# Designing a nanobody against an Abiotrophia RNase H domain

The target is an RNase H type-1 domain-containing protein from Abiotrophia: MLKVYTDAAFAYKNQSAGLAIRILAPNQLYEQVVFLQELADNHQAEFLAILHALDWLIELGLTQDFIWLHADSQVAIRAIEKSYIKDSRYAPILDHILNRLDHFPNLYVKWIAEKENQAADQLAKSSLNKAVSWKRTSLR

The starting nanobody, numbered sequentially along its chain: QVQLVESGGGLVQAGGSLRLSCAASGFTFSLIAMYWYRQAPGKEREWVAAINARSGKTEYADSVKGRFTISRDNAKNTVYLQMNSLKPEDTAVYYCYVIEKYAYWGQGTQVTVSA

Modelled complex:
């Protein structure tokens, strides 16, 4: 079973975001931050953190496991659970997420409170503040 | 590299029409949804229209429904915005936008609608 945590930090001043992905495997911790520019708003950043997490799981070959993906964005989690969002600003990003989900027979999304997502939040803010992207793997 | 270049803006009287174009390059155009946004002076950028890549389904902001039409020509890698029955409140810089994993904006084209 894999536990995935995503978060995003967004700066309206320069329309930049830091995305964070944490994948907790039984013996491995995979972490990635992604610095992005030119985003329209913070909700796009939350959706993109999930999309980048799914692409990374595919790249790692971790698609067939049971996966719980956690995010603190109610907008993103509800959209995925319903496979629909009325807001046309986010519907195409949702479509990209739904296309990736076809690779995952046992992935489930879960909303969590902001206070329960502090590790991802700190990574996202660090990526935004330092304007950096990186990946790392560590033993757990 | 992704590039988006808008054209077709200008000055028009209320009730008039304009057609905007956005020439796209640097990605597989036929697979990506395309958007129009606009920004009036002193206001935040607002969504105007979207066109889905595969279904061709279009969506519009309530303020432009029935007056604006988004379309695409995949052979020319171009998205269009046909703007009819223009009002002074449609005055803005109009931007082409694309997003999948990364976001890209065009430079914008000015539309000015005089009373």
């Amino acid at each position: 079973m894999l536990k995935v945590y995503t978060d995003a930090a967004f700066a309206y001043k320069n329309q930049s975001a830091g995305l964070a992905i944490r994948i907790l495997a039984p013996n491995q911790l995979y972490e990635q931050v992604v610095f992005l520019q030119e985003l329209a708003d913070n909700h796009q950043a939350e959706f993109l953190a999930i999309l980048h997490a799914l692409d990374w799981l595919i790249e790692l070959g971790l698609t067939q496991d049971f996966i719980w993906l956690h995010a603190d964005s109610q907008v993103a989690i509800r959209a995925i659970e319903k496979s629909y969002i009325k807001d046309s600003r986010y519907a195409p990003i949702l479509d990209h997420i739904l296309n990736r989900l076809d690779h995952f027979p046992n992935l489930y999304v879960k909303w969590i409170a902001e206070k329960e997502n502090q590790a991802a939040d700190q990574l996202a803010k660090s990526s935004l503040n330092k304007a950096v992207s990186w990946k790392r793997t560590s033993l757990r | 590299q992704v590039q988006l270049v808008e054209s077709g803006g200008g000055l028009v009287q209320a009730g008039g029409s304009l057609r905007l174009s956005c020439a796209a390059s640097g990605f597989t155009f036929s697979l990506i949804a395309m958007y129009w946004y606009r920004q009036a002076p002193g206001k935040e950028r607002e969504w105007v229209a979207a066109i889905n890549a595969r279904s061709g389904k279009t969506e519009y902001a309530d303020s432009v429904k029935g007056r604006f039409t988004i379309s695409r020509d995949n052979a020319k890698n171009t998205v269009y915005l046909q703007m009819n029955s223009l009002k002074p409140e449609d005055t803005a810089v109009y931007y082409c936008y694309v997003i999948e994993k990364y976001a890209y904006w065009g430079q914008g084209t000015q539309v000015t609608v005089s009373a």

All structures and binding effects here are computed and would need confirming by experiment.

## Glutamate in place of Leu31, threonine in place of Lys101, histidine in place of Ala103

The starting nanobody is the first baseline. Its Leu31 grazes target His96, Ala103 rests on target Glu38, and Lys101 lies along target Leu51, His52 and Asp55, with a backbone hydrogen bond to His52 and a salt bridge to Asp55.

Is predicted binding better, worse or the same? Far worse. No reliable pose emerges, perhaps because threonine is too short and lacks the charge to pair with Asp55.

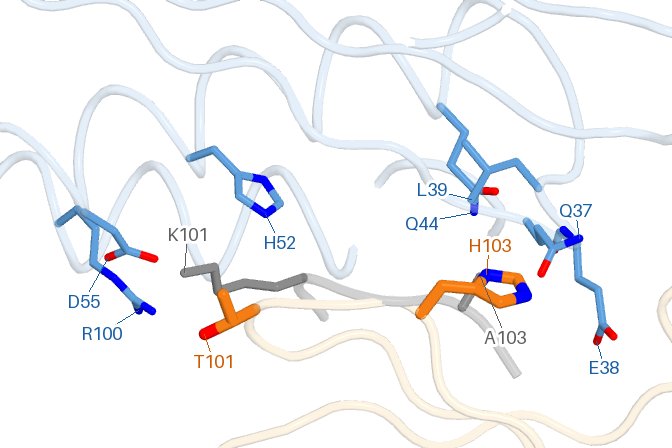
Thr101 and His103 near target Glu38, His52 and Asp55, with old side chains gray, new ones orange and target residues blue. Dashes in these pictures mark polar contacts in a single prediction; the text goes by what most predictions agree on, which may be fewer bonds.

## Isoleucine in place of Leu31, tyrosine in place of Lys101

Binder Leu31 only brushes target His96, while Lys101 pairs with target Asp55.

Does the modelled binder become less sticky? Yes, much less. The complex is left uncertain. Isoleucine resembles leucine, so the lost charge pair is the likelier cause in this setting.

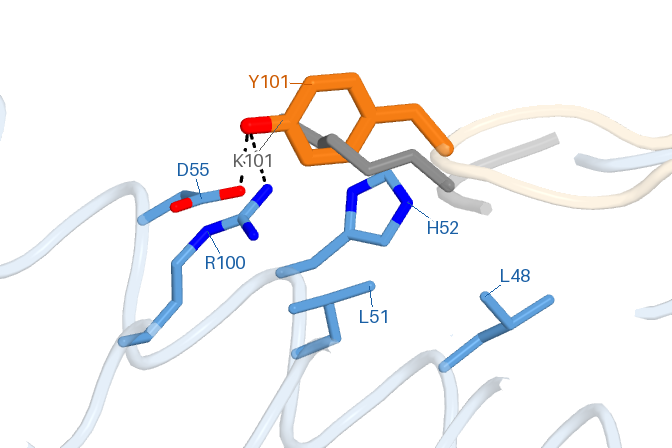
Tyr101 with target Leu51, His52 and Asp55.

## Arginine in place of Ser30, tyrosine in place of Lys101

Binder Ser30, in CDR1, has no lasting contact, whereas Lys101 grips the target helix carrying His52 and Asp55.

What would you expect from this pair? Expect much weaker binding. Without a dependable pose, we can only infer that adding a positive charge at 30 is not enough to offset the change at 101.

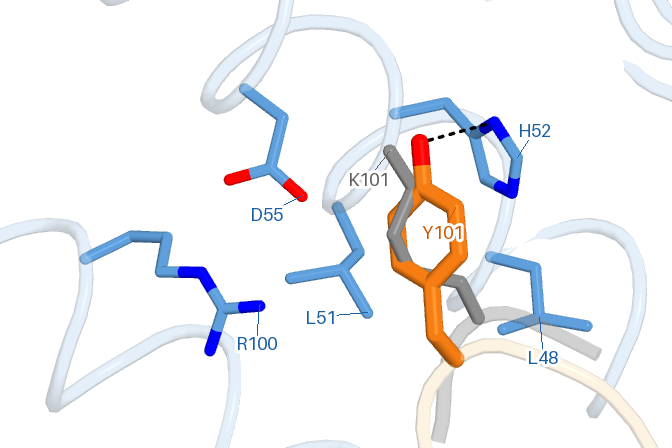
Tyr101 beside target Leu48, His52 and Asp55.

## Threonine in place of Ser55, tyrosine in place of Lys101

Binder Ser55, in CDR2, makes no consistent contact, and Lys101 again surrenders its salt bridge to target Asp55.

True or false: this candidate is predicted to bind less tightly than the baseline. True, and its placement is unresolved. The tyrosine shared with the preceding candidates is the natural suspect, though it is never tested alone.

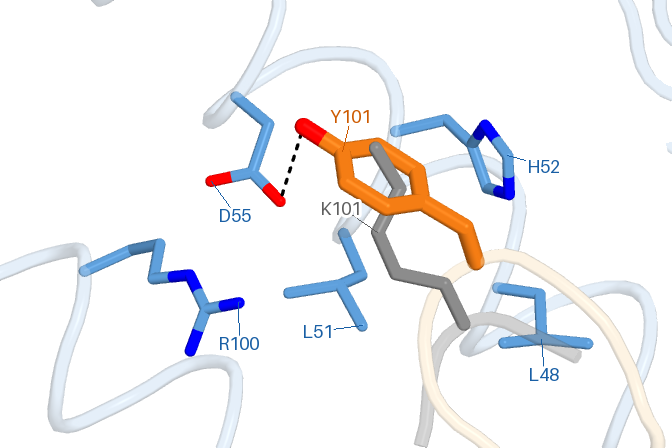
Tyr101 near target His52, Asp55 and Arg100.

## Valine in place of Ile99, lysine in place of Ala103

In CDR3, Ile99 nestles against target Gln44, Leu48 and Ile93, and Ala103 touches target Glu38.

Is computed binding better, worse or unchanged? Far worse, with no convincing pose. Valine may underfill the largely hydrophobic patch, or lysine may crowd a spot that suits alanine, despite the nearby negative charge.

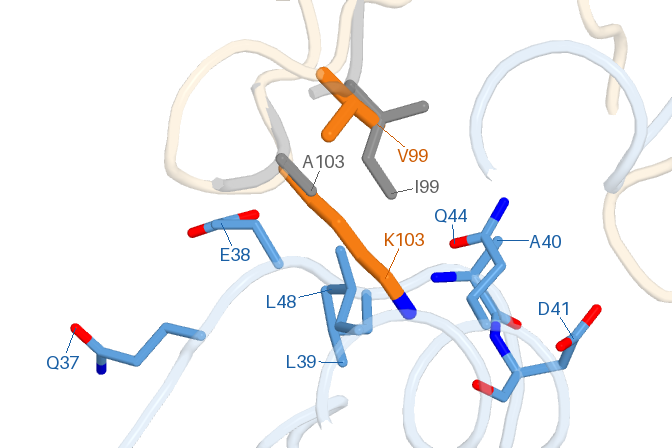
Val99 and Lys103, laid onto the earlier design's pose, near target Glu38, Gln44 and Leu48.

## Phenylalanine in place of Glu100, lysine in place of Tyr102

Binder Glu100 leans on target His96 and forms a salt bridge with target Arg100. Binder Tyr102 covers target Leu36 and His52.

Does the nanobody lose predicted stickiness? Yes. No firm pose results. A charge pair and an aromatic surface vanish together, and either loss could matter.

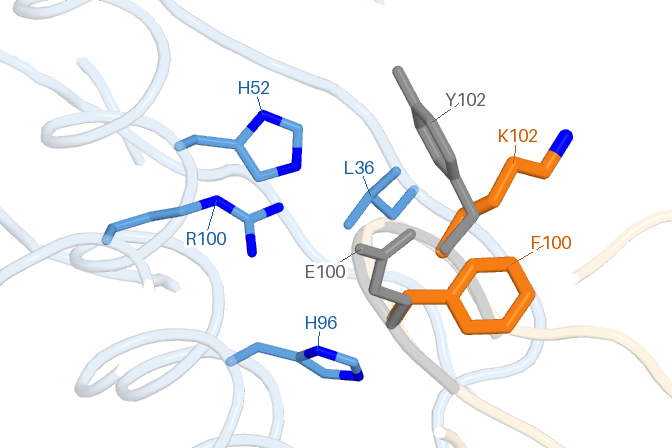
Phe100 and Lys102 with target Leu36, His52, His96 and Arg100.

## Phenylalanine in place of Tyr97, tyrosine in place of Ile99

Binder Tyr97 hydrogen-bonds to target Gln44, and Ile99 fills the patch around target Leu48 and Ile93.

What should we expect here? Expect far weaker binding. The docking is uncertain, but phenylalanine lacks tyrosine's hydrogen-bonding hydroxyl, and a ring at 99 may be too bulky.

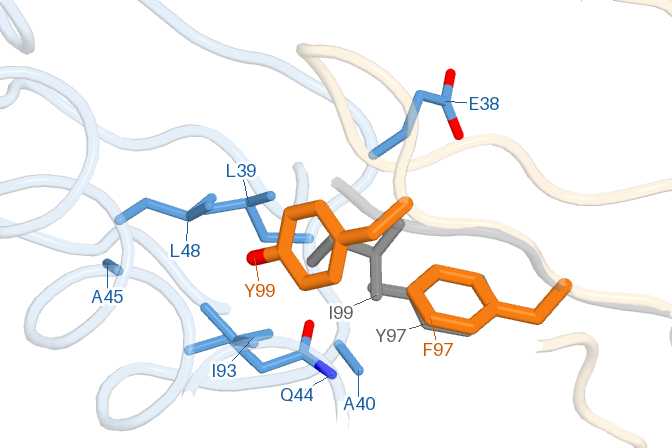
Phe97 and Tyr99, laid onto the earlier design's pose, near target Gln44, Leu48 and Ile93.

## Phenylalanine in place of Ile99, asparagine in place of Lys101

Binder Ile99 meets target Gln44, Leu48 and Ile93, while Lys101 reaches target Leu51, His52 and Asp55.

True or false: the modelled hold is looser than the baseline's. True, by a wide margin. No trustworthy pose appears. The ring may fit poorly, and asparagine offers neither lysine's reach nor its charge.

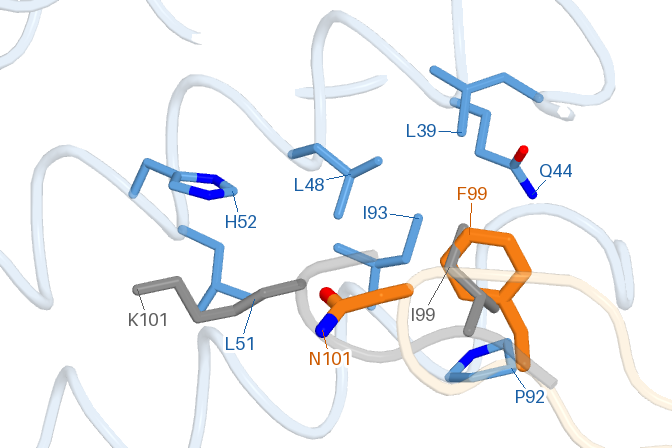
Phe99 and Asn101 with target Leu48, His52 and Ile93.

## Serine in place of Phe29, arginine in place of Ser30, tyrosine in place of Lys101

Neither Phe29 nor Ser30 of the binder steadily touches the target, while Lys101 engages target His52 and Asp55.

Is predicted binding better, worse or the same? Better, and this candidate becomes the baseline. The pose shifts: binder Arg30 takes over the salt bridge to Asp55, and Tyr101 rests on His52. Binder Ile32 gains target Leu51 and His96, including a backbone hydrogen bond to the latter. Binder Glu100 loses its partners, and Tyr35 leaves target Pro92.

Arg30 and Tyr101 fare badly without Ser29, so the serine makes the difference in this combination. It has no steady contact itself and may instead let CDR1 rearrange.

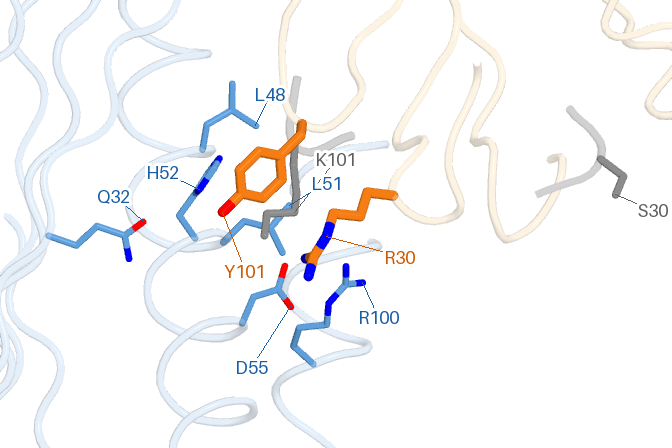
Arg30 and Tyr101 with target Leu51, His52 and Asp55.

## Leucine in place of Ile99, aspartate in place of Glu100

Binder Ile99 now sits on target Leu48 and Ile93, and Glu100 has no regular partner.

Is the computed binder less sticky? No, it is much stickier, and both substitutions carry forward. Leu99 keeps the same neighbors and Asp100 stays unengaged. Elsewhere, binder Arg54 gains target His96, while Tyr101 adds target Leu51 and a hydrogen bond to target Asp55. CDR3 may be seated more snugly, though neither substitution can be credited alone.

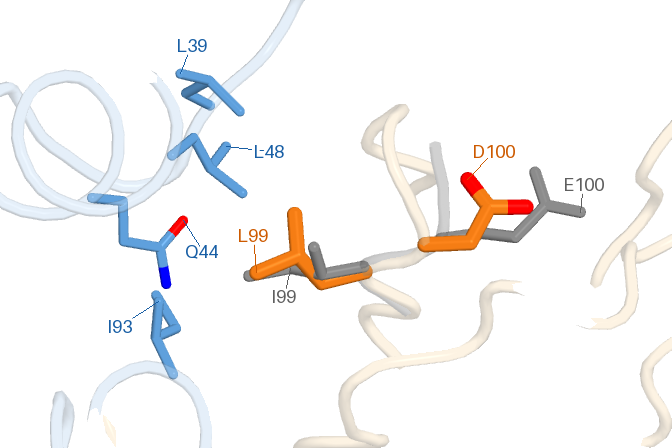
Leu99 and Asp100 with target Gln44, Leu48 and Ile93.

## Phenylalanine in place of Leu31 and Asn52, tyrosine in place of Arg54

Binder Leu31 skims target His96. Asn52 touches target Pro92 and hydrogen-bonds to Asp95 and His96, while Arg54 forms a salt bridge with Asp95 and contacts His96 and Asn99.

What would you expect of these rings? Expect much weaker binding. Phe31 remains marginal, Phe52 lies on target Ala91, Pro92 and Asp95, and Tyr54 keeps His96 and Asn99. The polar bonds from 52 and 54 disappear, as does binder Ile32's backbone bond. Packing probably cannot compensate for leaving Asp95 without these partners.

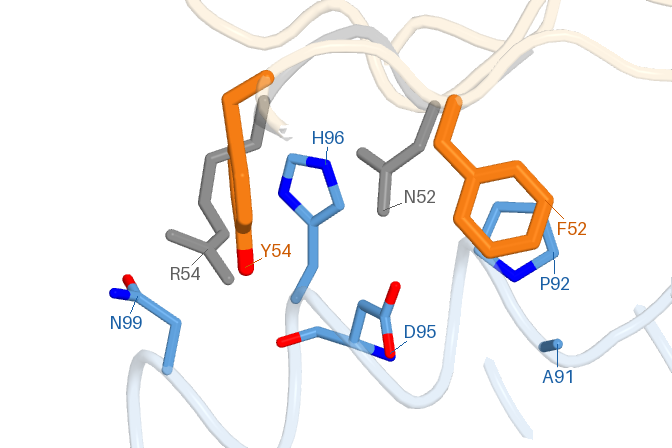
Phe52 and Tyr54 with target Pro92, Asp95 and His96.

## Proline in place of Ser55, lysine in place of Tyr97, serine in place of Tyr101

Binder Ser55 grazes target Asp95. Tyr97 presses on target Ala40 and Gln44, hydrogen-bonding to both, and Tyr101 spans target Leu51, His52 and Asp55.

True or false: predicted binding is weaker than the baseline's. True, far weaker, with no settled pose. Removing both tyrosines probably costs packing and hydrogen bonds together, and proline may also distort CDR2.

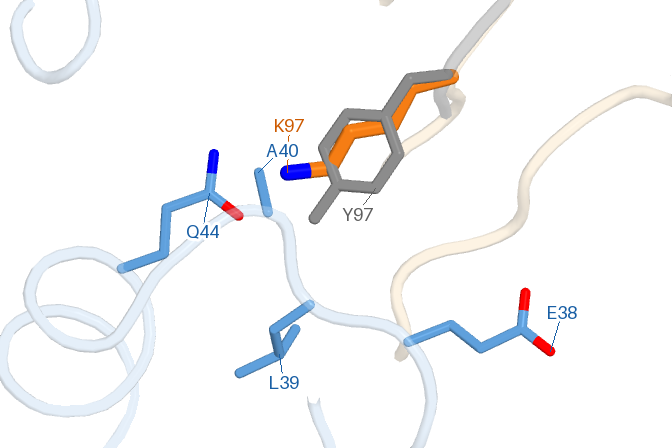
Lys97, laid onto the earlier design's pose, near target Ala40 and Gln44.

## Isoleucine in place of Leu31, leucine in place of Tyr97, isoleucine in place of Leu99

Binder Leu31 hardly reaches target His96, Tyr97 bonds to target Gln44 and the Ala40 backbone, and Leu99 contacts target Leu48 and Ile93.

Is modelled binding better, worse or equal? Far worse, and the pose is unreliable. Leucine cannot make Tyr97's side-chain hydrogen bonds, and the change at 99 undoes part of an earlier favorable pair.

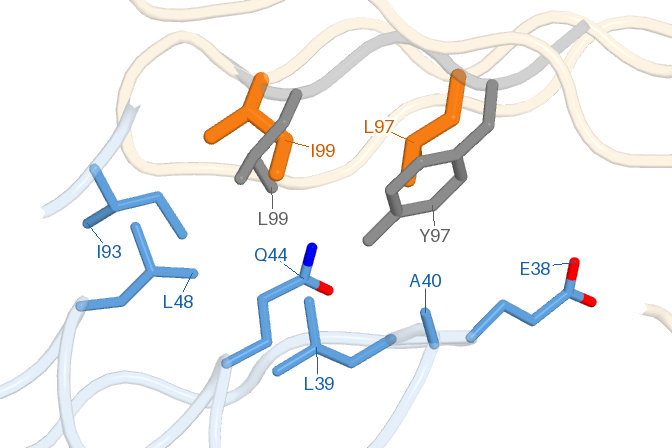
Leu97 and Ile99 with target Ala40, Gln44, Leu48 and Ile93.

## Isoleucine in place of Leu31, threonine in place of Ser55

Both binder residues sit at the rim, Leu31 brushing target His96 and Ser55 brushing target Asp95.

Does predicted stickiness fall? No, it rises, making this the new baseline. The new side chains touch the same residues just as lightly, so contacts do not explain the gain. Both also appear in losing candidates, a reminder that a poor combination says little about each member.

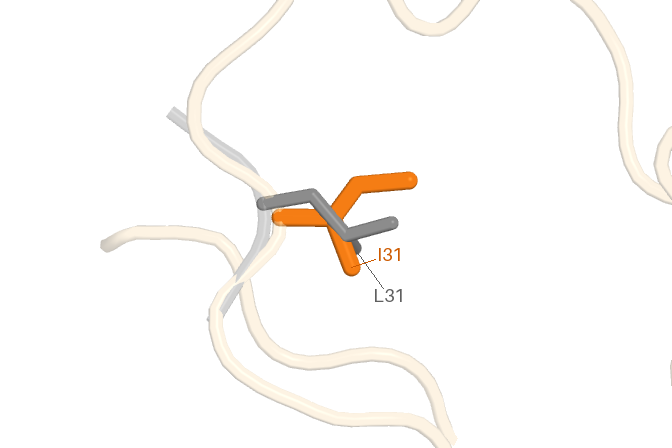
Ile31, with no target residue close enough to be drawn.

## Aspartate in place of Arg54, glutamate in place of Leu99

Binder Arg54 pairs with target Asp95 and touches Asn99, while Leu99 fits against target Gln44, Leu48 and Ile93.

What would you expect from these acids? Expect far weaker binding. Asp54 contacts target His96 but loses the salt bridge. Glu99 hydrogen-bonds to Gln44 but abandons Leu48 and Ile93, and binder Ile32 loses target Leu51 and Ile93. Repulsion from Asp95 and a charge at a greasy patch probably outweigh the new bonds, including one from binder Tyr101 to target Arg100.

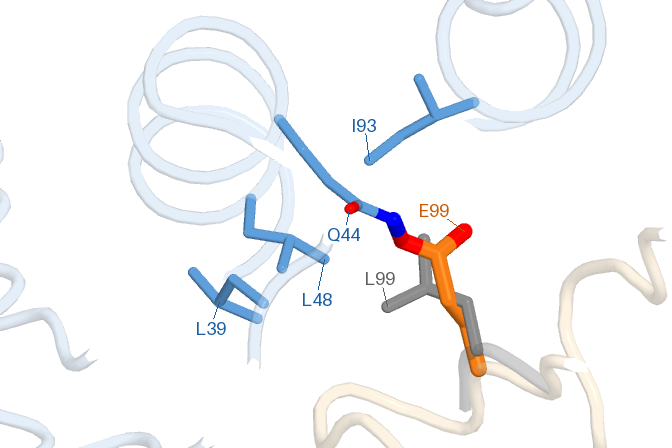
Glu99 with target Gln44, Leu48 and Ile93.

## Tryptophan in place of Asn52, serine in place of Tyr97

Binder Asn52 hydrogen-bonds to target Asp95 and His96, and Tyr97 to target Ala40 and Gln44.

True or false: the computed grip is weaker than the baseline's. True, much weaker. Trp52 spreads over target Ala91, Pro92 and Asp95 without those bonds, and Ser97 has no steady contact. Binder Tyr35 gains target Arg89, but Ile32 loses target Leu51 and its backbone bond to His96. Both polar anchors are gone, which likely outweighs the added packing.

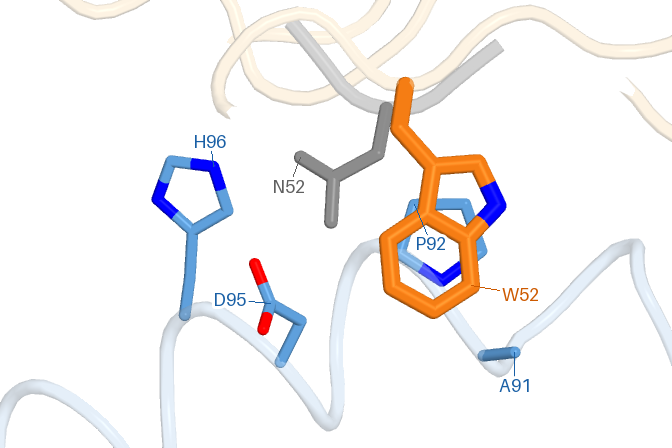
Trp52 with target Ala91, Pro92, Asp95 and His96.

## What the predictions favor

The best design carries Ser29, Arg30, Ile31, Thr55, Leu99, Asp100 and Tyr101. It is predicted to bind far better than the start, with a confidently modelled interface: QVQLVESGGGLVQAGGSLRLSCAASGFTSRIIAMYWYRQAPGKEREWVAAINARTGKTEYADSVKGRFTISRDNAKNTVYLQMNSLKPEDTAVYYCYVLDYYAYWGQGTQVTVSA

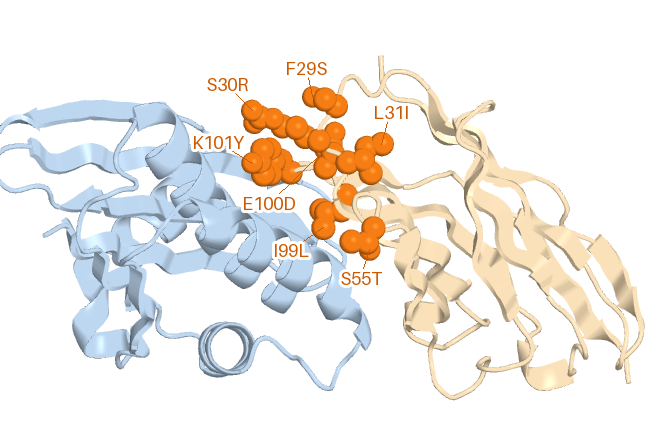
The final complex, with the target pale blue, the binder pale orange and side chains that differ from the start as orange spheres.

The predictions favor aliphatic side chains at binder positions 32 and 99, here isoleucine and leucine, covering target Leu48, Leu51 and Ile93. Around them, they favor matched polar partners: binder Tyr97 for target Ala40 and Gln44, Asn52 for Asp95 and His96, and Arg54 for Asp95. Position 101 suits a side chain that covers target Leu51 and His52 and bonds to Asp55, either the original lysine or tyrosine accompanied by Ser29 and Arg30. The binder's framework supports the edges, with Trp47 on target Ser88 and Arg89, and Trp105 on Glu38 and Ala40.

The predictions disfavor candidates that replace Tyr97, put a ring at 52, remove the positive charge at 54, shorten 101, or make 99 smaller, aromatic or charged. Because these substitutions always come with others, each warning is an inference.